Designing a minibinder against a Legionella protein

A tryptophan sits among the helices of the target, a putative DNA-binding domain-containing protein from Legionella, in a largely hydrophobic site edged with polar side chains. All structures and binding outcomes here are computed, with no affinity measurements behind them.

Target sequence: MKFEEVSESLQNSMLTLEPVVKPHLCQPPRGSIEDRISIYANGYYNRLEEALMDDYPVLVAIMGGSNFHNMSRNYIHAYPSSHYSLDLFGQNLSQFLFETLPYSRKPYLSEIAAFEWAQSDAITSHDADLLCEADLQKLSPEEWLNLKFYLHPSCRVIDMHWNSLMLIETPGKSQPKKLKTPQFVLIWRRQLDVLNYKLSPLEFILIQAIQSGAAFMEICDQISSKMEEKEAAAYIVQKLHFWLNSQLLVKPG

Starting binder sequence: MSSEERREEIKKRIREMIDNGLLNLSPKTKEKLIELFDVLVENGSPFLTIYVILAFWYSSGEITEEDYKAILKFLEKVRKKMEKS

Predicted structure:
């Protein structure tokens, strides 16, 4: 039997074990084999829960330690680590919170988890060659028309239907509120910092166009019916400078 | 008339309008503008692309404020003419 097969079999055995009562509340009367298996199982759950707490500190603060602990155990059963490295273990938490009672009754929990995961994911994202203003200053008109933009590999967009960004910024001080219209939050890494930015509806349309591989001419075509040309041009140029200065755009390849 | 012949006629008319309507434009800026229009006509590009590229040239210092304003007035005049036809 290969080492990977033995390790996977042991993890599966641990997942089928009954959870151990907190050690400070209940001590086994004997050092049985069952006691030793319970110690190993507690270590497994504790290690995985610690990984989740490292990835989701805002969610810990909002849910409280006890609720986060209980949620973590339910998540571990739904998404055992045998499928992923510990770095990626928490990647499904937002989806789990969205789909699973009682957490799905508080949809802002899923949105907060998505935000925190995007921050962790941004830290480990690949570096890339940044697009600079000088690169654009050299373009001929034909090169401009065919220019495609590429977002930094760390860029993520979170769709928020609740005031989740406010809950993240002021944990425990703000009440959850459903928004009348979705709020789109851009998250990316600039050098060593992970930043966030609330996208306007039009900014979201532009970001989606870039992600779908639209050339500059096609982006202009999409916007041309929404504003007068002079206003739209000023807006697009302002956004282009913002994206360049924010280090959101990278060179192809 | 073929599509290629139409585009060449449009390019010729645009160059004539630039020569007649933008007398004080610097020669370098005039060449950039003519090239821009030629490419936009060839590709069937939306009018917005003219305004965006022009605004970027200004904001990046590739053209002067005087030339930028003159071209904007010219574009507004052209656009109004096209609306009446």
């Amino acid at each position: 039997m290969k080492f990977e097969e033995v390790s996977e079999s042991l993890q599966n055995s641990m997942l089928t074990l009954e959870p151990v009562v907190k050690p400070h509340l209940c001590q086994p009367p004997r050092g049985s084999i069952e006691d030793r298996i319970s110690i190993y199982a507690n270590g497994y759950y504790n290690r995985l829960e610690e990984a989740l707490m490292d990835d989701y500190p805002v969610l810990v603060a909002i849910m409280g330690g006890s609720n986060f602990h209980n949620m973590s155990r339910n998540y571990i059963h739904a998404y055992p680590s045998s499928h992923y490295s510990l770095d990626l273990f928490g990647q499904n938490l937002s989806q789990f919170l969205f789909e699973t009672l009682p957490y799905s009754r508080k949809p802002y929990l899923s949105e907060i988890a998505a935000f925190e995961w995007a921050q962790s994911d941004a830290i480990t994202s690949h570096d890339a060659d940044l697009l600079c203003e000088a690169d654009l200053q050299k373009l001929s008109p034909e090169e401009w028309l065919n220019l495609k933009f590429y977002l930094h590999p760390s860029c993520r967009v979170i769709d928020m239907h609740w005031n989740s960004l406010m809950l993240i910024e002021t944990p425990g001080k703000s009440q959850p509120k459903k928004l009348k219209t979705p709020q789109f939050v851009l998250i990316w890494r600039r050098q060593l910092d992970v930043l966030n930015y609330k996208l306007s509806p039009l900014e979201f349309i532009l970001i989606q166009a870039i992600q779908s591989g639209a050339a500059f001419m096609e982006i202009c075509d999409q916007i041309s019916s929404k504003m007068e040309e002079k206003e739209a041009a000023a807006y697009i140029v302002q956004k282009l400078h913002f994206w360049l200065n924010s280090q959101l755009l990278v060179k192809p390849g | 008339m073929s599509s290629e012949e139409r585009r060449e006629e449009i390019k010729k008319r645009i160059r004539e309008m630039i020569d007649n309507g933008l007398l004080n434009l610097s020669p370098k800026t005039k060449e950039k503008l003519i090239e821009l229009f030629d490419v936009l006509v060839e590709n069937g590009s939306p009018f917005l692309t003219i305004y965006v590229i022009l605004a970027f040239w200004y904001s990046s210092g590739e053209i002067t404020e005087e030339d930028y304003k003159a071209i904007l007035k010219f574009l507004e005049k052209v656009r109004k003419k096209m609306e009446k036809s």

The binder lays helix 3 across that tryptophan, W144, and nearby F216, while helix 2 covers P141 and L145. Residues numbered above 100 belong to the target, and the rest to the binder. Each design is made from the incumbent, the best binder so far, and compared with it.

1. S60T is predicted to strengthen binding. The serine in helix 3 touches Q137 and shares a backbone hydrogen bond with it. Threonine stays against Q137 and also reaches E133, while binder F47 picks up E229. The added methyl group plausibly covers more surface without sacrificing the hydroxyl. This design becomes the incumbent.

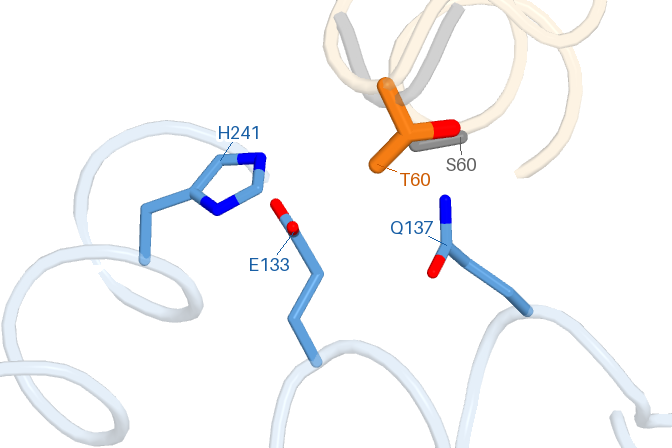
S60T with E133, Q137 and H241; in close-ups the old side chain is gray, the new one orange and the target's residues blue. The close-ups each come from a single predicted structure, whose polar contacts are dashed; the text goes by what most predictions agree on, which may be fewer bonds.

2. I53Y is predicted to bind much worse. Isoleucine in helix 3 lies against W144 and F216, whereas tyrosine meets W144 and P141. A long, rigid ring probably fits poorly where a compact aliphatic group sat. I53 stays.

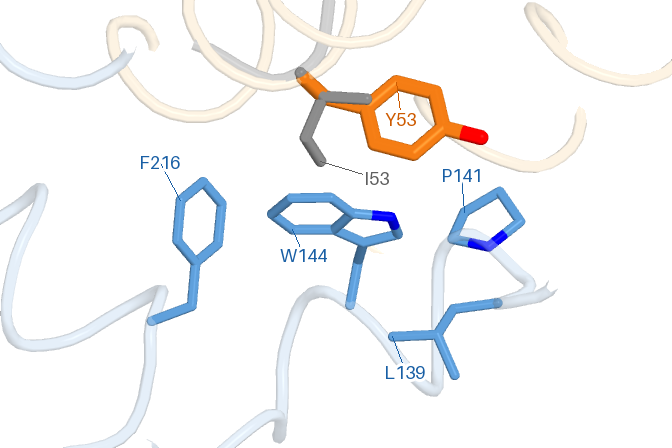
I53Y with target residues L139, P141, W144 and F216.

3. V52Q is strongly disfavored by the calculation. The helix 3 valine nestles among F216, A233 and I236, and with glutamine the binder can no longer be placed reliably. A longer side chain may be hard to fit into this hydrophobic space, especially with an amide that needs partners. V52 is retained.

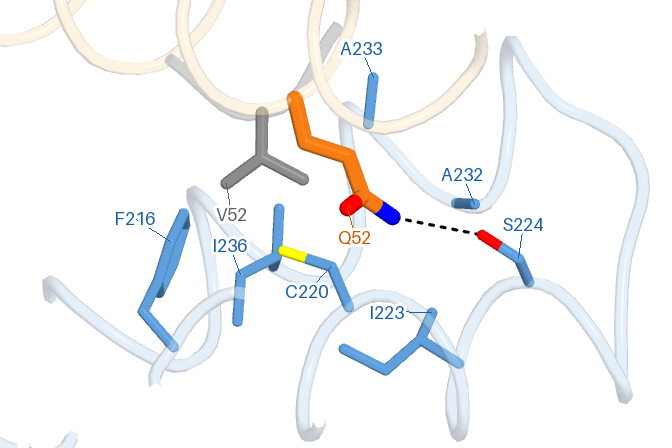
V52Q with target residues including F216, A233 and I236.

4. N43Y with L72I leaves predicted binding about the same. The asparagine, in the loop before helix 3, touches only L145. Tyrosine keeps that contact and hydrogen-bonds to E142, although binder F47 loses E229. Position 72, in helix 4, has no lasting contact in either form. A new hydrogen bond need not bring a net gain, and neither mutation is kept.

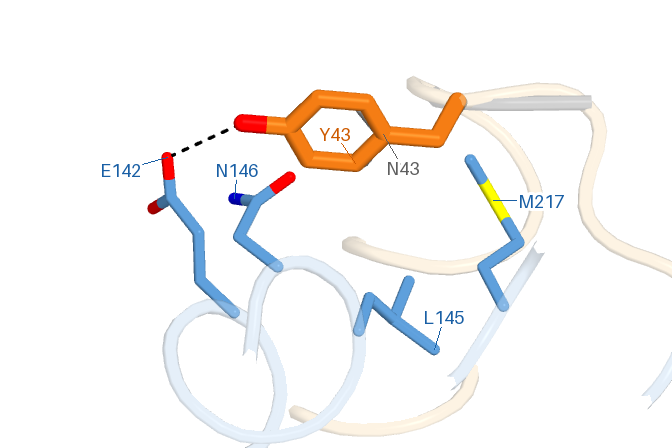
N43Y with target residues E142, L145, N146 and M217.

5. F47Y with F56L gives a far poorer predicted binder. Both positions are in helix 3, where F47 touches E229 and F56 spans L136, Q137, W144, L240 and H241. The mutant yields no trustworthy complex to inspect. Losing the broad ring at 56 is a plausible cause, but the paired mutations cannot be separated. Both are dropped.

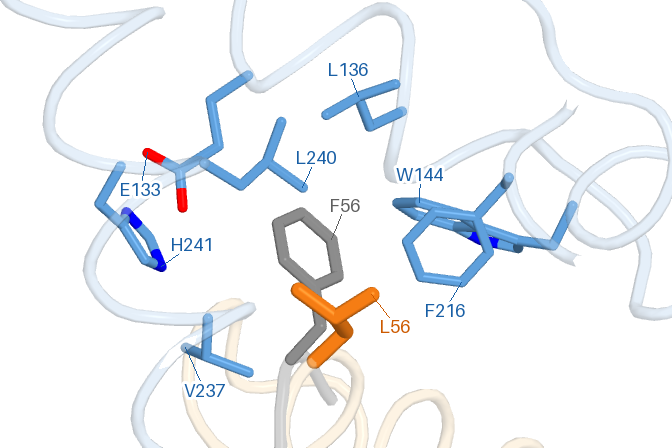
F56L with target residues including L136, W144, L240 and H241.

6. R7K with V39A has little predicted effect. Position 7, in helix 1, stays clear of the target. In helix 2, valine covers P141, E142 and L145, while alanine reaches only P141. Binder N43 gains a hydrogen bond to E142, which may offset the loss. The incumbent stands.

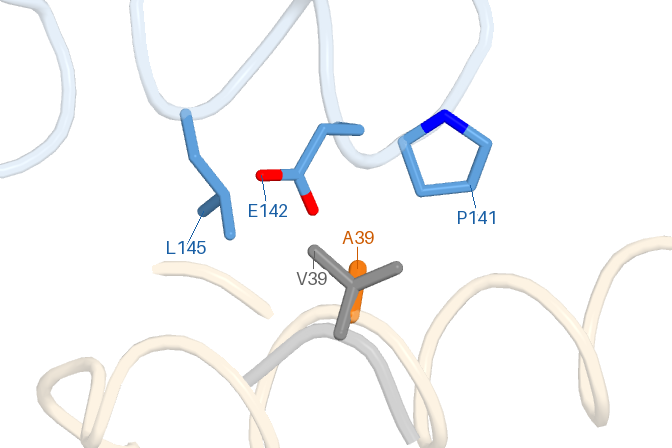
V39A with target residues P141, E142 and L145.

7. L72V is neutral in the calculation. Neither side chain makes a lasting target contact from helix 4, so shortening it removes nothing from the interface. L72 remains.

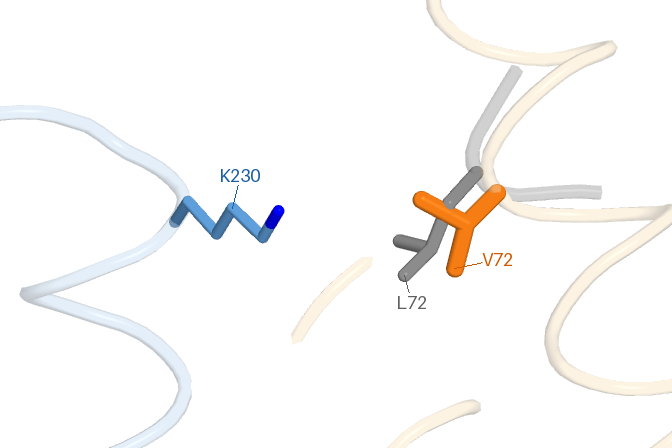
L72V with target residue K230.

8. For N43H with E62M, the predicted effect is positive. Histidine keeps the asparagine's contact with L145 and adds contact and a hydrogen bond with E142. In the loop after helix 3, methionine touches Q137 as glutamate did, but without a negative charge. Nearby, L48 gains I236, V52 gains V237 and W57 gains P141, while binder L40, F47 and L48 lose L145, E229 and I223, respectively.

Tyrosine at 43 also bonded to E142, without a net gain, so that bond alone is an incomplete explanation. Neither mutation is tested separately, and both pass into the new incumbent.

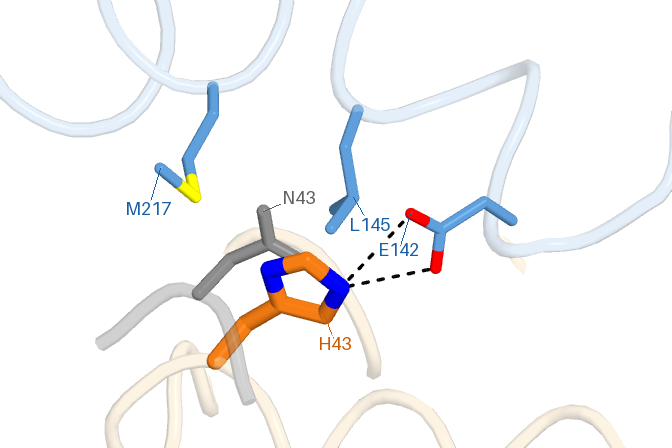
N43H with target residues E142, L145 and M217.

9. E8A makes no appreciable difference to predicted binding. This helix 1 position has no persistent target contact with or without its charge. The mutation is not adopted.

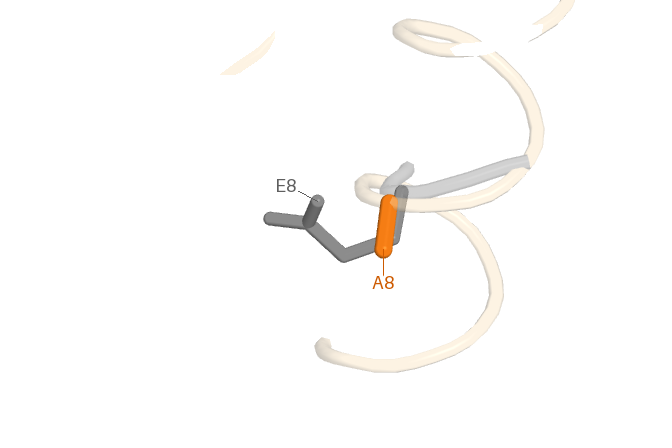
E8A, with no target residue close enough to be drawn.

10. L48K with S59H is predicted to weaken binding greatly. In helix 3, leucine fits among C220, S224, E229, A232, A233 and I236. Lysine retains only S224 and E229 of these and hydrogen-bonds to the backbone of S224 and M227. Farther along the helix, histidine gives up the serine's hydrogen bond to H241 and touches V237 instead. The binder shifts, and H43 loses its bond to E142. Either a charge at a hydrophobic position or extra bulk beside H241 could be responsible. Both mutations are discarded.

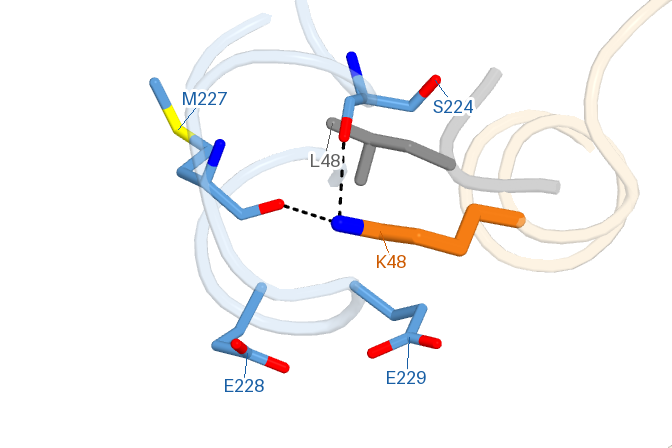
L48K with target residues S224, M227, E228 and E229, the old binder overlaid on the new pose.

11. F56Y is predicted to bind about as well as the incumbent. Tyrosine keeps the ring against L136, W144 and H241 and hydrogen-bonds to E133, but loses Q137 and L240. Binder L48, V52 and T60 also shed contacts, while T49 gains M217. The new bond appears to balance some lost packing, and F56 stays.

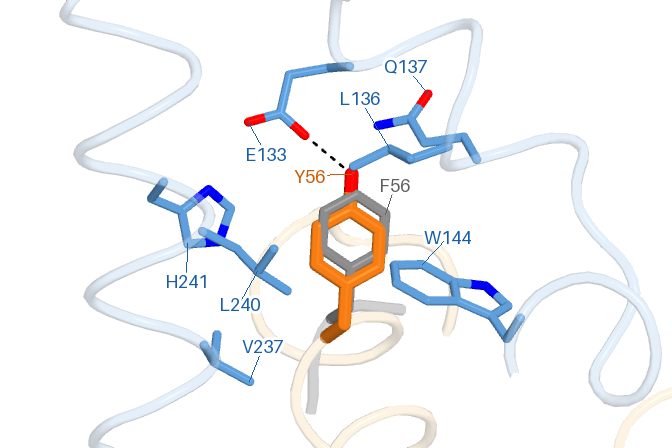
F56Y with target residues including E133, L136, W144, L240 and H241.

12. R7K with V52S leaves the predicted binding essentially level. Position 7 again lies outside the interface. Serine keeps the valine's contacts with F216 and I236 but misses A233 and V237. Since a small polar residue is tolerated here, glutamine's difficulty in design 3 probably involves size more than polarity alone. The incumbent is unchanged.

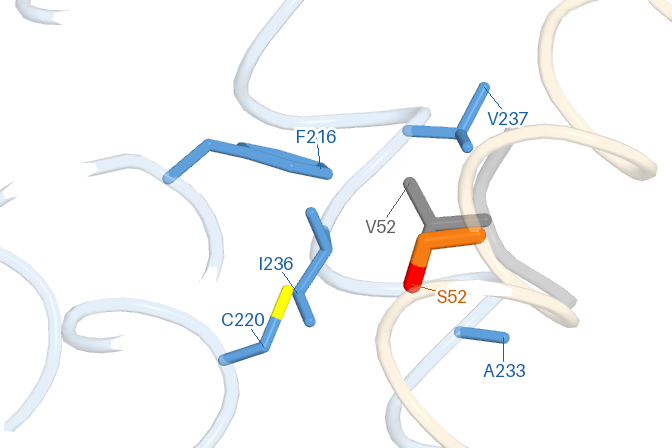
V52S with target residues including F216, A233, I236 and V237.

13. M17R with S59T is neither favored nor disfavored by the calculation. Position 17, in helix 1, has no stable target contact before or after. Threonine preserves the serine's contact and hydrogen bond with H241, as its shared hydroxyl would suggest. Neither mutation is carried forward.

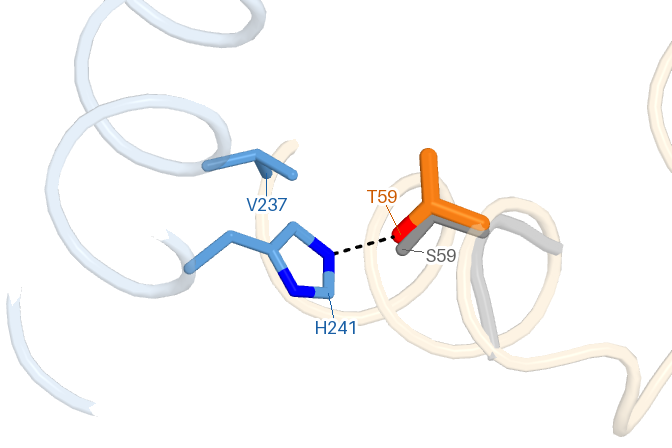
S59T with target residues V237 and H241.

14. K84R has a negligible predicted effect. It exchanges one positive side chain for another at the end of helix 4, where neither engages the target. K84 is kept.

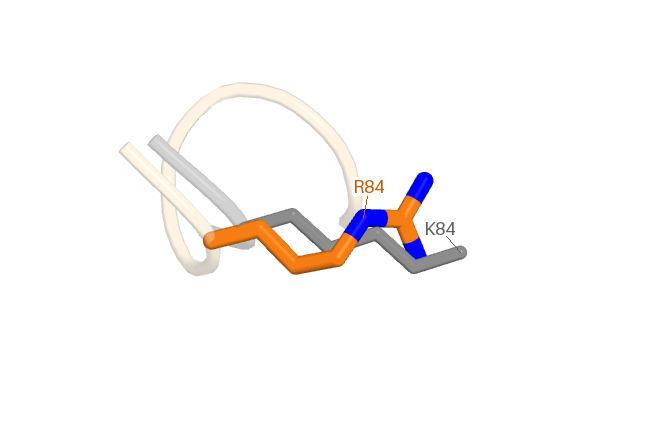
K84R, with no target residue near enough to be drawn.

15. For I53W with R79V, the predicted effect is strongly negative. In this incumbent I53 touches P141 and W144, and tryptophan retains only W144. Valine removes the salt bridge from R79, in helix 4, to E229, and binder H43 loses its hold on E142. The result echoes I53Y and suggests crowding at 53, but the missing salt bridge may contribute too. Both are dropped.

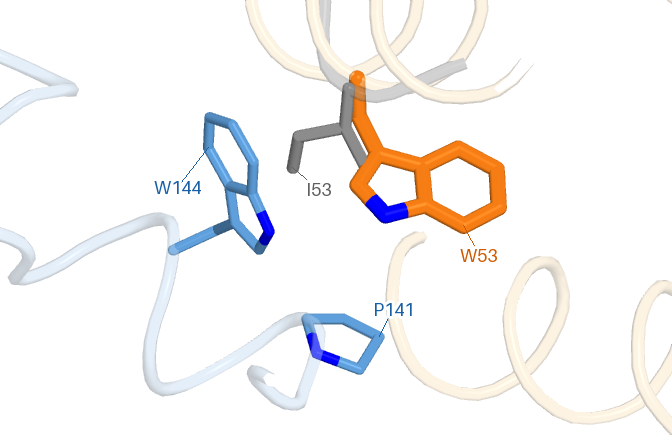
I53W with target residues P141 and W144.

16. S59T alone leaves predicted binding much as it is. The hydrogen bond and contact with H241 survive, so the extra methyl seems to be accommodated without benefit. Serine remains.

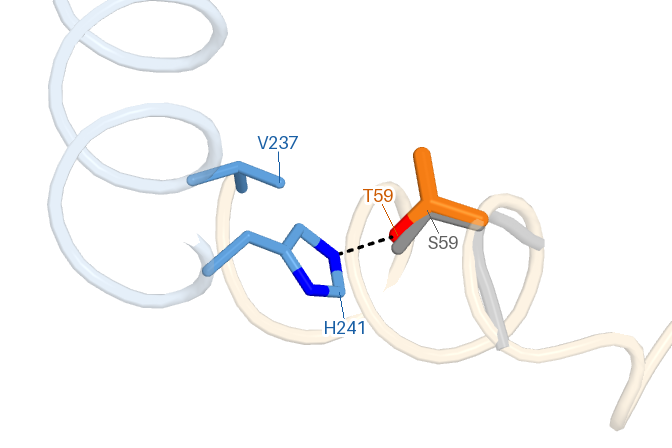
S59T with target residues V237 and H241.

17. E35G with F56I is predicted to bind far worse. Glycine only grazes P141, which the glutamate rested against, and may also loosen helix 2. Isoleucine keeps W144 and gains V237, but loses the phenylalanine's reach to E133, L136, Q137, L240 and H241. As in design 5, removing the ring accompanies a large predicted loss, though again a second mutation clouds the cause. The incumbent stands.

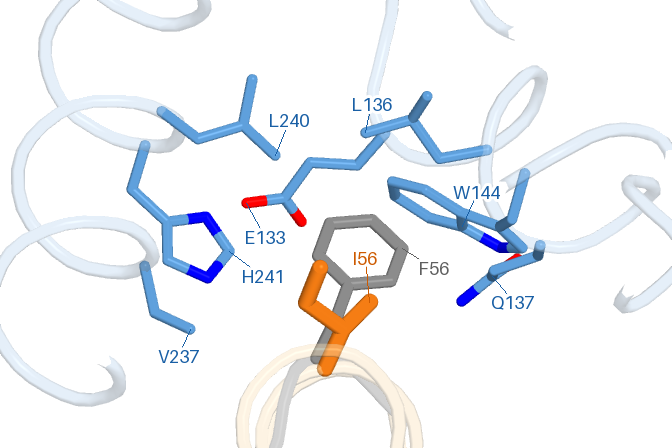
F56I with target residues including L136, W144, V237, L240 and H241.

18. E35S with T60K gives a poorer predicted binder. Serine loses the glutamate's contact with P141. Lysine abandons the threonine's contact with E133 and hydrogen bonds with Q137, forming a salt bridge with D221 in a different binding arrangement. That bridge apparently does not make up for what is lost, though either mutation could drive the move. Neither is kept.

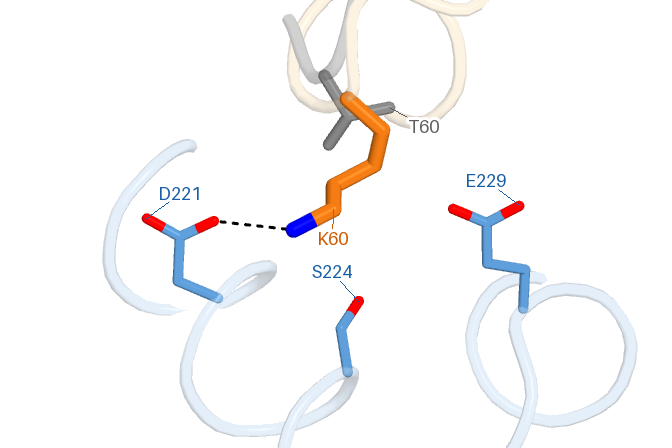
T60K with target residues D221, S224 and E229, the old binder overlaid on the new pose.

The best binder overall is design 8, carrying N43H, S60T and E62M. It is predicted to bind far better than the starting sequence, and its interface is modelled with confidence.

Final binder sequence: MSSEERREEIKKRIREMIDNGLLNLSPKTKEKLIELFDVLVEHGSPFLTIYVILAFWYSTGMITEEDYKAILKFLEKVRKKMEKS

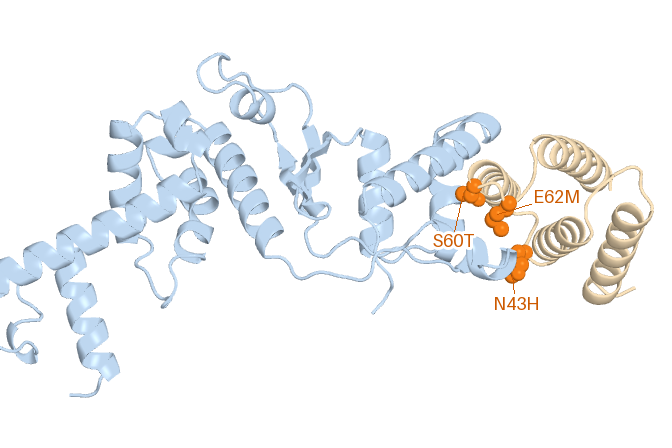
The final complex, with the target pale blue, the binder pale orange and side chains that differ from the start as orange spheres.

The predictions favor a close-fitting, mostly hydrophobic helix 3. That means leucine at 48 against A232, A233 and I236, a small residue at 52 beside F216, a compact isoleucine at 53 against W144, and phenylalanine or tyrosine at 56 between L136, W144 and H241. Around this core, they favor serine or threonine at 59 for H241, threonine at 60 for E133 and Q137, and the combination of H43 at E142 with M62 at Q137. The best binder also retains E35 against P141 and the salt bridge from R79 to E229, while the mutations tried away from the interface offer no predicted gain.

The clearest things to avoid, by the calculation, are glutamine at 52 and tyrosine at 53. Paired mutations also caution against tryptophan at 53, an aliphatic residue at 56, lysine at 48 or 60, histidine at 59, and trimming E35 or R79, although their individual costs remain unresolved.